# Tuning a nanobody against a RelE/StbE toxin

The target is a RelE/StbE family addiction module toxin from Gammaproteobacteria incertae sedis: MAWKIKFSARLKKDFRRIGAQQLLKIKAYLEKVKALDNPRKLGKPLKSRFKGLWRYRVGDYRLVCEIQDQDLIVLVVRVASRKEVYNR

The starting binder is a 119-residue nanobody: QVQLQESGGGLVQAGGSLRLSCAASGTDSGFYLMGWYRQAPGKQREWVAGIFTTGRLNYADFVKGRFTISRDNAKNTVFLQMNSLKPEDTAVYYCNRERPLTSPDDGPWGKGTQVTVSS

The site spans the target's loop from Ser48 to Leu53, strands carrying Val64, Glu66, Val77 and Arg78, and the region around Arg10 and Asp14. Numbering runs sequentially along each chain, without an antibody scheme. All structures and outcomes are in silico predictions, with binding judged by a model rather than measured.

Each design is compared with the best so far, the parent sequence. Substitutions are always in the nanobody.

## 1. Asn58 to Phe

Problem: Can CDR2 take an aromatic ring, Asn58 to Phe?

Solution: The design ranks far lower, and the model cannot place it confidently. Asn58 hydrogen bonds to the backbone of target Arg49. Phenylalanine's side chain cannot, and its bulk may also crowd the loop.

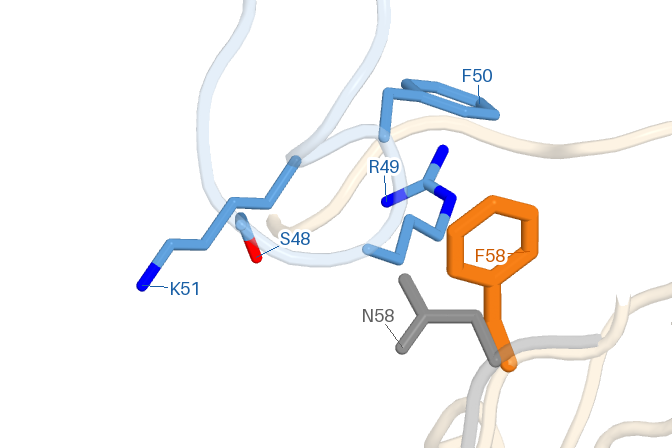
Asn58 (old side chain, gray) to Phe (new, orange), with target Ser48, Arg49, Phe50 and Lys51 in blue. Throughout, dashed lines are the polar contacts of just the one model drawn; the text follows the consensus of the predictions, so the two can differ.

## 2. Asp28 to Asn

Problem: What does removing a CDR1 charge, Asp28 to Asn, do?

Solution: The ranking is essentially unchanged, so the parent sequence stays. Both residues only graze target Lys13, suggesting the charge contributes little in this pose. New contacts between CDR3 and target Tyr86 bring no net gain.

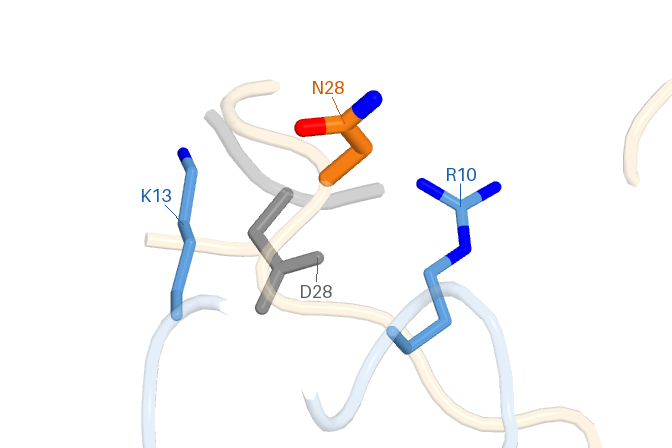
Asp28 to Asn, near target Arg10 and Lys13.

## 3. Leu101 to Gly

Problem: How does CDR3 respond to Leu101 to Gly?

Solution: This design scores above the parent sequence and replaces it. Leucine lies against target Arg55, Arg62, Val64 and Val85, whereas glycine just brushes Val64 and Arg78.

The binder's Arg99 loses a backbone hydrogen bond, but its Tyr32 gains contact with target Val77, and its Leu33 with target Arg49 and Phe50. A smaller, more flexible residue may let the rest of the binder settle better.

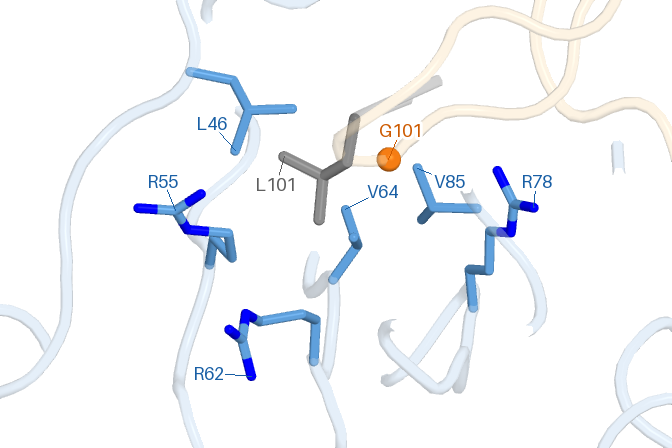
Leu101 to Gly, among target Arg55, Arg62, Val64, Arg78 and Val85.

## 4. Phe31 to Met

Problem: Can a flexible chain replace a CDR1 ring, Phe31 to Met?

Solution: It scores far below the parent sequence, with no reliable pose. Phe31 hydrogen bonds to target Arg10 through its own backbone, which methionine could also do. That contact does not explain the drop, though the ring may help shape CDR1.

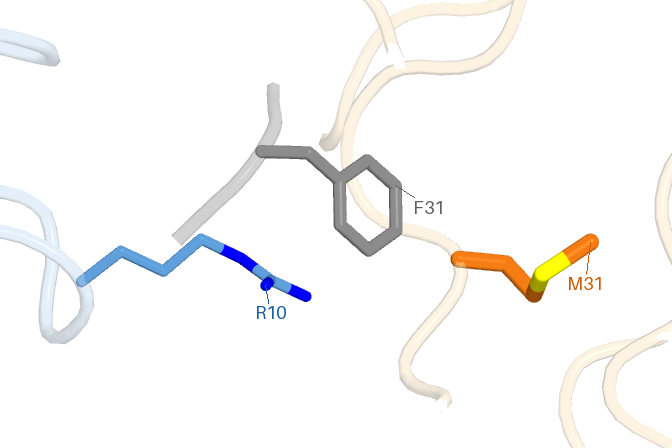
Phe31 to Met, beside target Arg10.

## 5. Phe52 to Tyr

Problem: What follows from adding a hydroxyl in CDR2, Phe52 to Tyr?

Solution: The design ranks much lower and has no dependable placement. Phe52 rests on target Phe50 and Leu53. This hydrophobic patch probably offers neither room nor a partner for the polar group.

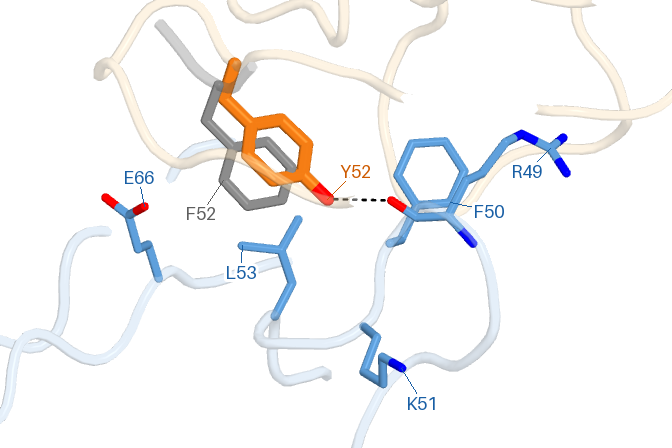
Phe52 to Tyr, with target Phe50, Leu53 and Glu66.

## 6. Gly30 to Gln and Leu33 to Gln

Problem: How does CDR1 handle Gly30 to Gln together with Leu33 to Gln?

Solution: The pair scores well below the parent sequence, and its pose is uncertain. Gly30 only skims target Arg10, while Leu33 sits against target Arg49 and Phe50. Lost glycine flexibility or lost hydrophobic packing could each be responsible.

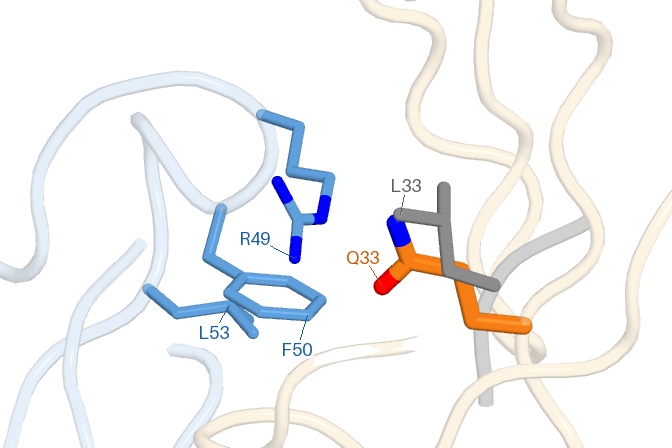
Leu33 to Gln, near target Arg49, Phe50 and Leu53.

## 7. Thr102 to Val

Problem: Does swapping a hydroxyl for a methyl, Thr102 to Val, matter in CDR3?

Solution: The design ranks about level and is not carried forward. Threonine hardly reaches target Val85, while valine leans on target Arg78. The binder's Phe31 gains packing, but its Tyr37 loses a hydrogen bond to target Arg49 and its Arg99 a salt bridge to target Asp14. These changes may cancel out.

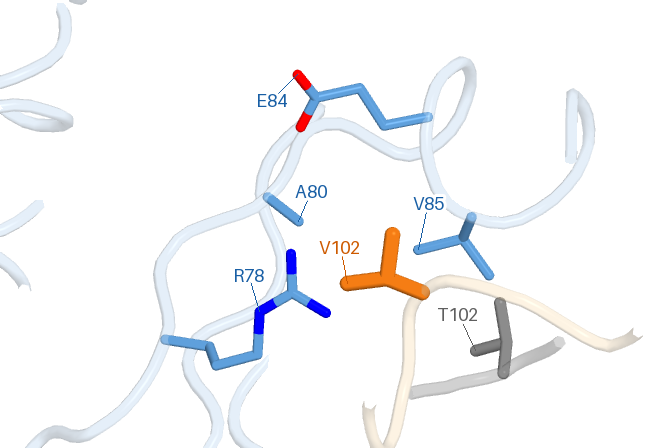
Thr102 to Val, near target Arg78, Glu84 and Val85.

## 8. Ser103 to Asn

Problem: What does a longer polar residue in CDR3, Ser103 to Asn, bring?

Solution: It ranks higher and becomes the parent sequence. Serine makes only glancing contact with target Val85, whereas asparagine reaches far enough to lie against target Tyr86, which may help.

CDR2 adjusts too. Its Phe52 now touches target Glu66, and its Arg56 trades a salt bridge with Glu66 for a hydrogen bond to the backbone of target Lys51.

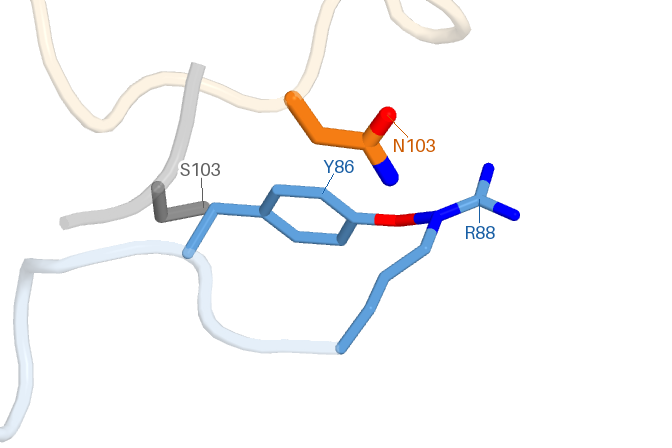
Ser103 to Asn, beside target Tyr86 and Arg88.

## 9. Gly30 to Trp

Problem: What happens with the largest side chain in CDR1, Gly30 to Trp?

Solution: The design scores far below the parent sequence. Like glycine, tryptophan scarcely meets target Arg10. Meanwhile the binder's Leu33 and Tyr37 lose contacts with target Arg49, and its Trp47 with target Ser48. The effect seems indirect, perhaps through a reshaped CDR1.

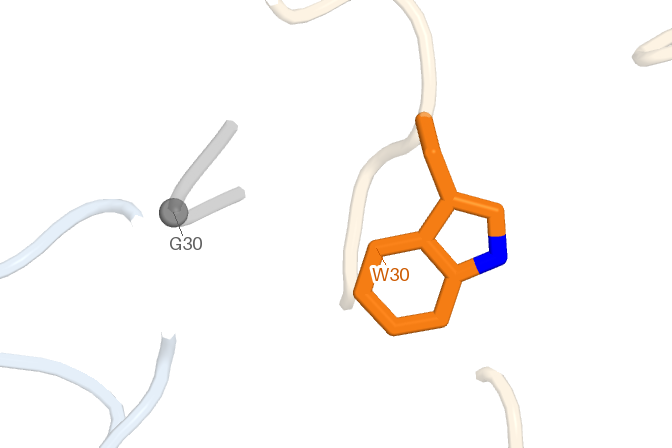
Gly30 to Trp, with no target residue close enough to draw.

## 10. Arg99 to Ala

Problem: What is the effect of trimming CDR3 with Arg99 to Ala?

Solution: This one ranks lower. Arg99 forms a salt bridge with target Asp14 and lies along target Arg78, despite their like charges. Alanine only brushes target Phe50 and Arg78, and CDR1 contacts rearrange. Relieving the repulsion apparently does not repay the lost reach and packing.

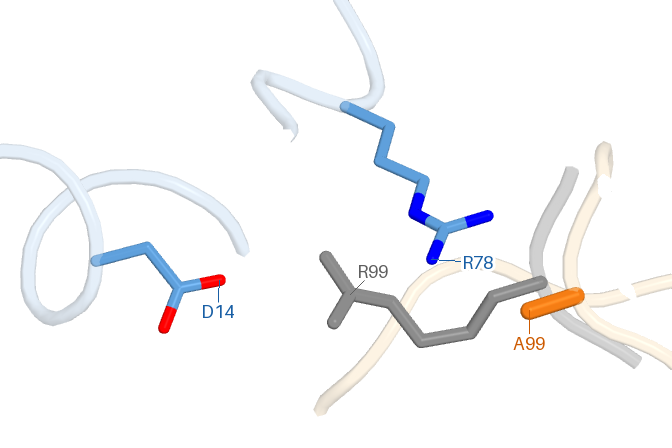
Arg99 to Ala, with target Asp14 and Arg78.

## 11. Leu57 to Ile and Arg99 to Ala

Problem: How does Leu57 to Ile in CDR2 combine with Arg99 to Ala?

Solution: The combination scores below the parent sequence. Neither residue at position 57 keeps steady contact with the target, and Ala99 again gives up the salt bridge to target Asp14. Since Arg99 to Ala alone fares similarly, it likely accounts for the drop.

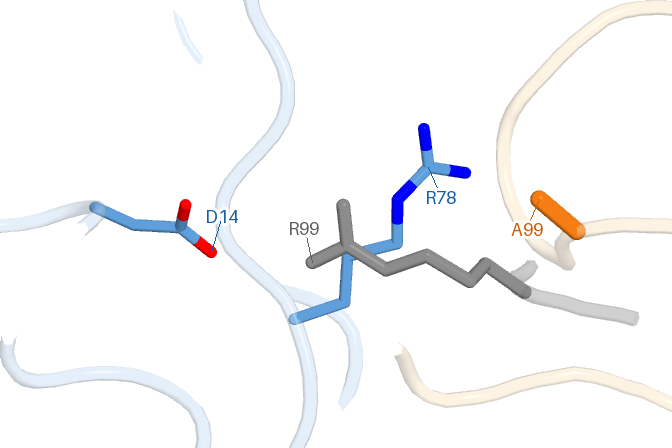
Arg99 to Ala in the paired design, near target Asp14 and Arg78.

## 12. Gly30 to Asp and Phe52 to His

Problem: What comes of two polar substitutions, Gly30 to Asp and Phe52 to His?

Solution: The design ranks far lower, with no trustworthy pose. Aspartate adds charge near target Arg10, and histidine replaces the hydrophobic ring against target Phe50, Leu53 and Glu66. Both positions have already proved sensitive alone, so either could be the cause.

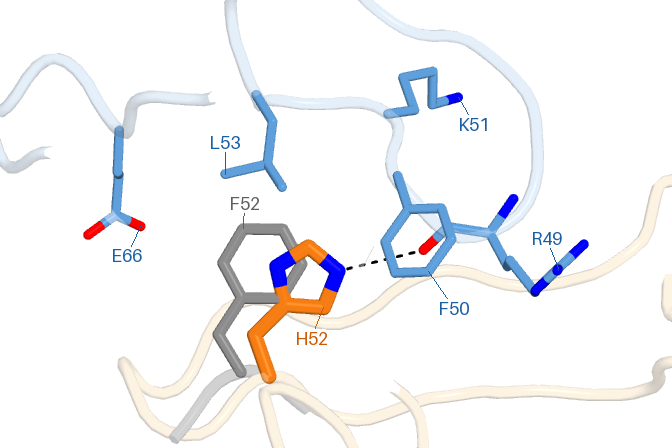
Phe52 to His, beside target Phe50, Leu53 and Glu66.

## 13. Thr53 to Tyr and Arg99 to Ile

Problem: How do Thr53 to Tyr in CDR2 and Arg99 to Ile in CDR3 fare?

Solution: Together they score far below the parent sequence. Tyrosine contacts target Arg10 and Leu75, where threonine only grazes Arg10. Isoleucine still lies against target Arg78 but cannot pair with target Asp14. The binder's Tyr32 and Leu33 also lose contacts, and the two substitutions' effects cannot be separated.

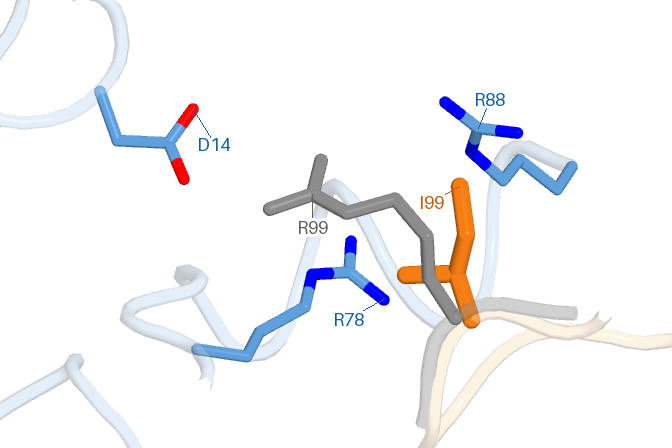
Arg99 to Ile, with target Asp14, Arg78 and Arg88.

## 14. Leu33 to Ile and Asp106 to Ser

Problem: What about Leu33 to Ile in CDR1 with Asp106 to Ser in CDR3?

Solution: The pair ranks higher and is carried forward. Ile33 keeps leucine's contact with target Phe50 but not Arg49. Position 106 has no lasting target contact before or after.

The pose shifts. The binder's Phe31 moves from target Arg10 onto Leu53 and Val77, its Asn103 gains a backbone hydrogen bond to target Arg78, and its Tyr32 lets go of target Leu53 and Glu66. The new fit may explain the gain, but neither substitution can be credited alone.

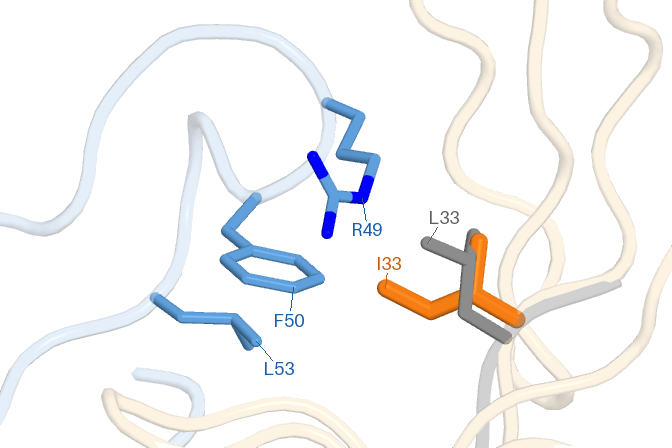
Leu33 to Ile, near target Arg49, Phe50 and Leu53.

## 15. Phe52 to Asp

Problem: Can CDR2 carry a negative charge, Phe52 to Asp?

Solution: The design ranks much lower. Phenylalanine covers target Phe50, Leu53 and Glu66, but aspartate only just reaches Leu53. The binder's Arg56 regains its salt bridge to target Glu66, while hydrogen bonds to target Lys51 and Arg78 disappear. As with tyrosine and histidine, added polarity seems to suit this patch poorly.

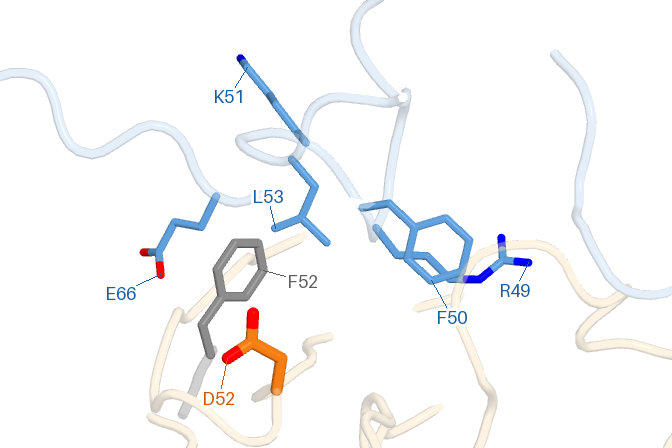
Phe52 to Asp, with target Phe50, Leu53 and Glu66.

## 16. Phe31 to Met

Problem: How does Phe31 to Met fare in the shifted pose?

Solution: Again it scores far below the parent sequence. The ring spans target Leu53 and Val77, while methionine keeps only Val77. The binder's Arg56 and Asn103 lose their hydrogen bonds to target Lys51 and Arg78. Both attempts suggest that the ring's rigid shape matters beyond hydrophobicity alone.

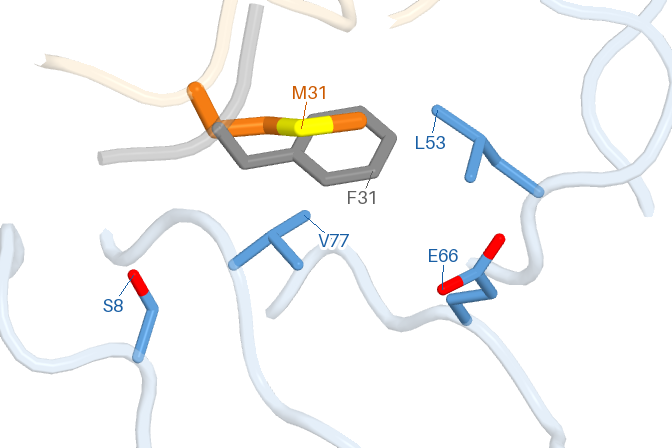
Phe31 to Met, among target Ser8, Leu53, Glu66 and Val77.

## What this target wants

Design 14 is the overall best, carrying Leu33 to Ile, Leu101 to Gly, Ser103 to Asn and Asp106 to Ser. It ranks far higher than the start and has a confidently predicted interface.

Its sequence is: QVQLQESGGGLVQAGGSLRLSCAASGTDSGFYIMGWYRQAPGKQREWVAGIFTTGRLNYADFVKGRFTISRDNAKNTVFLQMNSLKPEDTAVYYCNRERPGTNPDSGPWGKGTQVTVSS

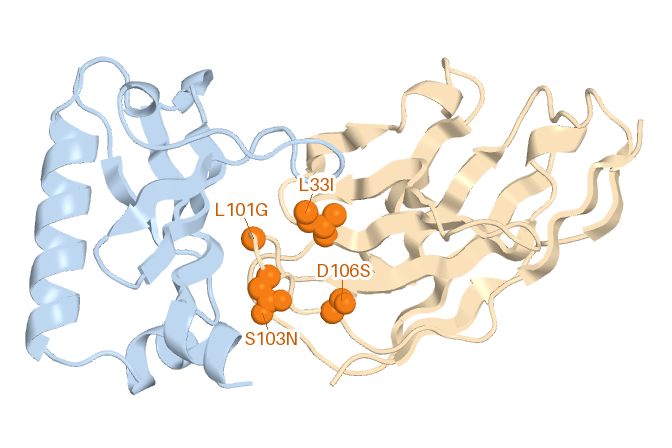
The final complex, with the target pale blue, the binder pale orange and side chains that differ from the start as orange spheres.

The predictions favor hydrophobic cover for target Phe50, Leu53 and Val77. The binder supplies it with phenylalanines at 31 and 52, supported by Ile33, Pro100 and Pro104.

Around that patch, they favor matched polar partners. The binder's Asn58 and Arg56 hydrogen bond to the backbone of the target's Arg49 to Lys51 stretch, and its Arg99 pairs with target Asp14. The final model also joins binder Glu98 to target Arg49 and binder Thr54 to target Glu66, though neither position was varied. In CDR3, glycine is preferred to leucine at 101, and asparagine to serine at 103.

The predictions argue against polar groups at binder position 52, methionine at 31, bulk at 30, an aromatic ring at 58 and a shortened side chain at 99.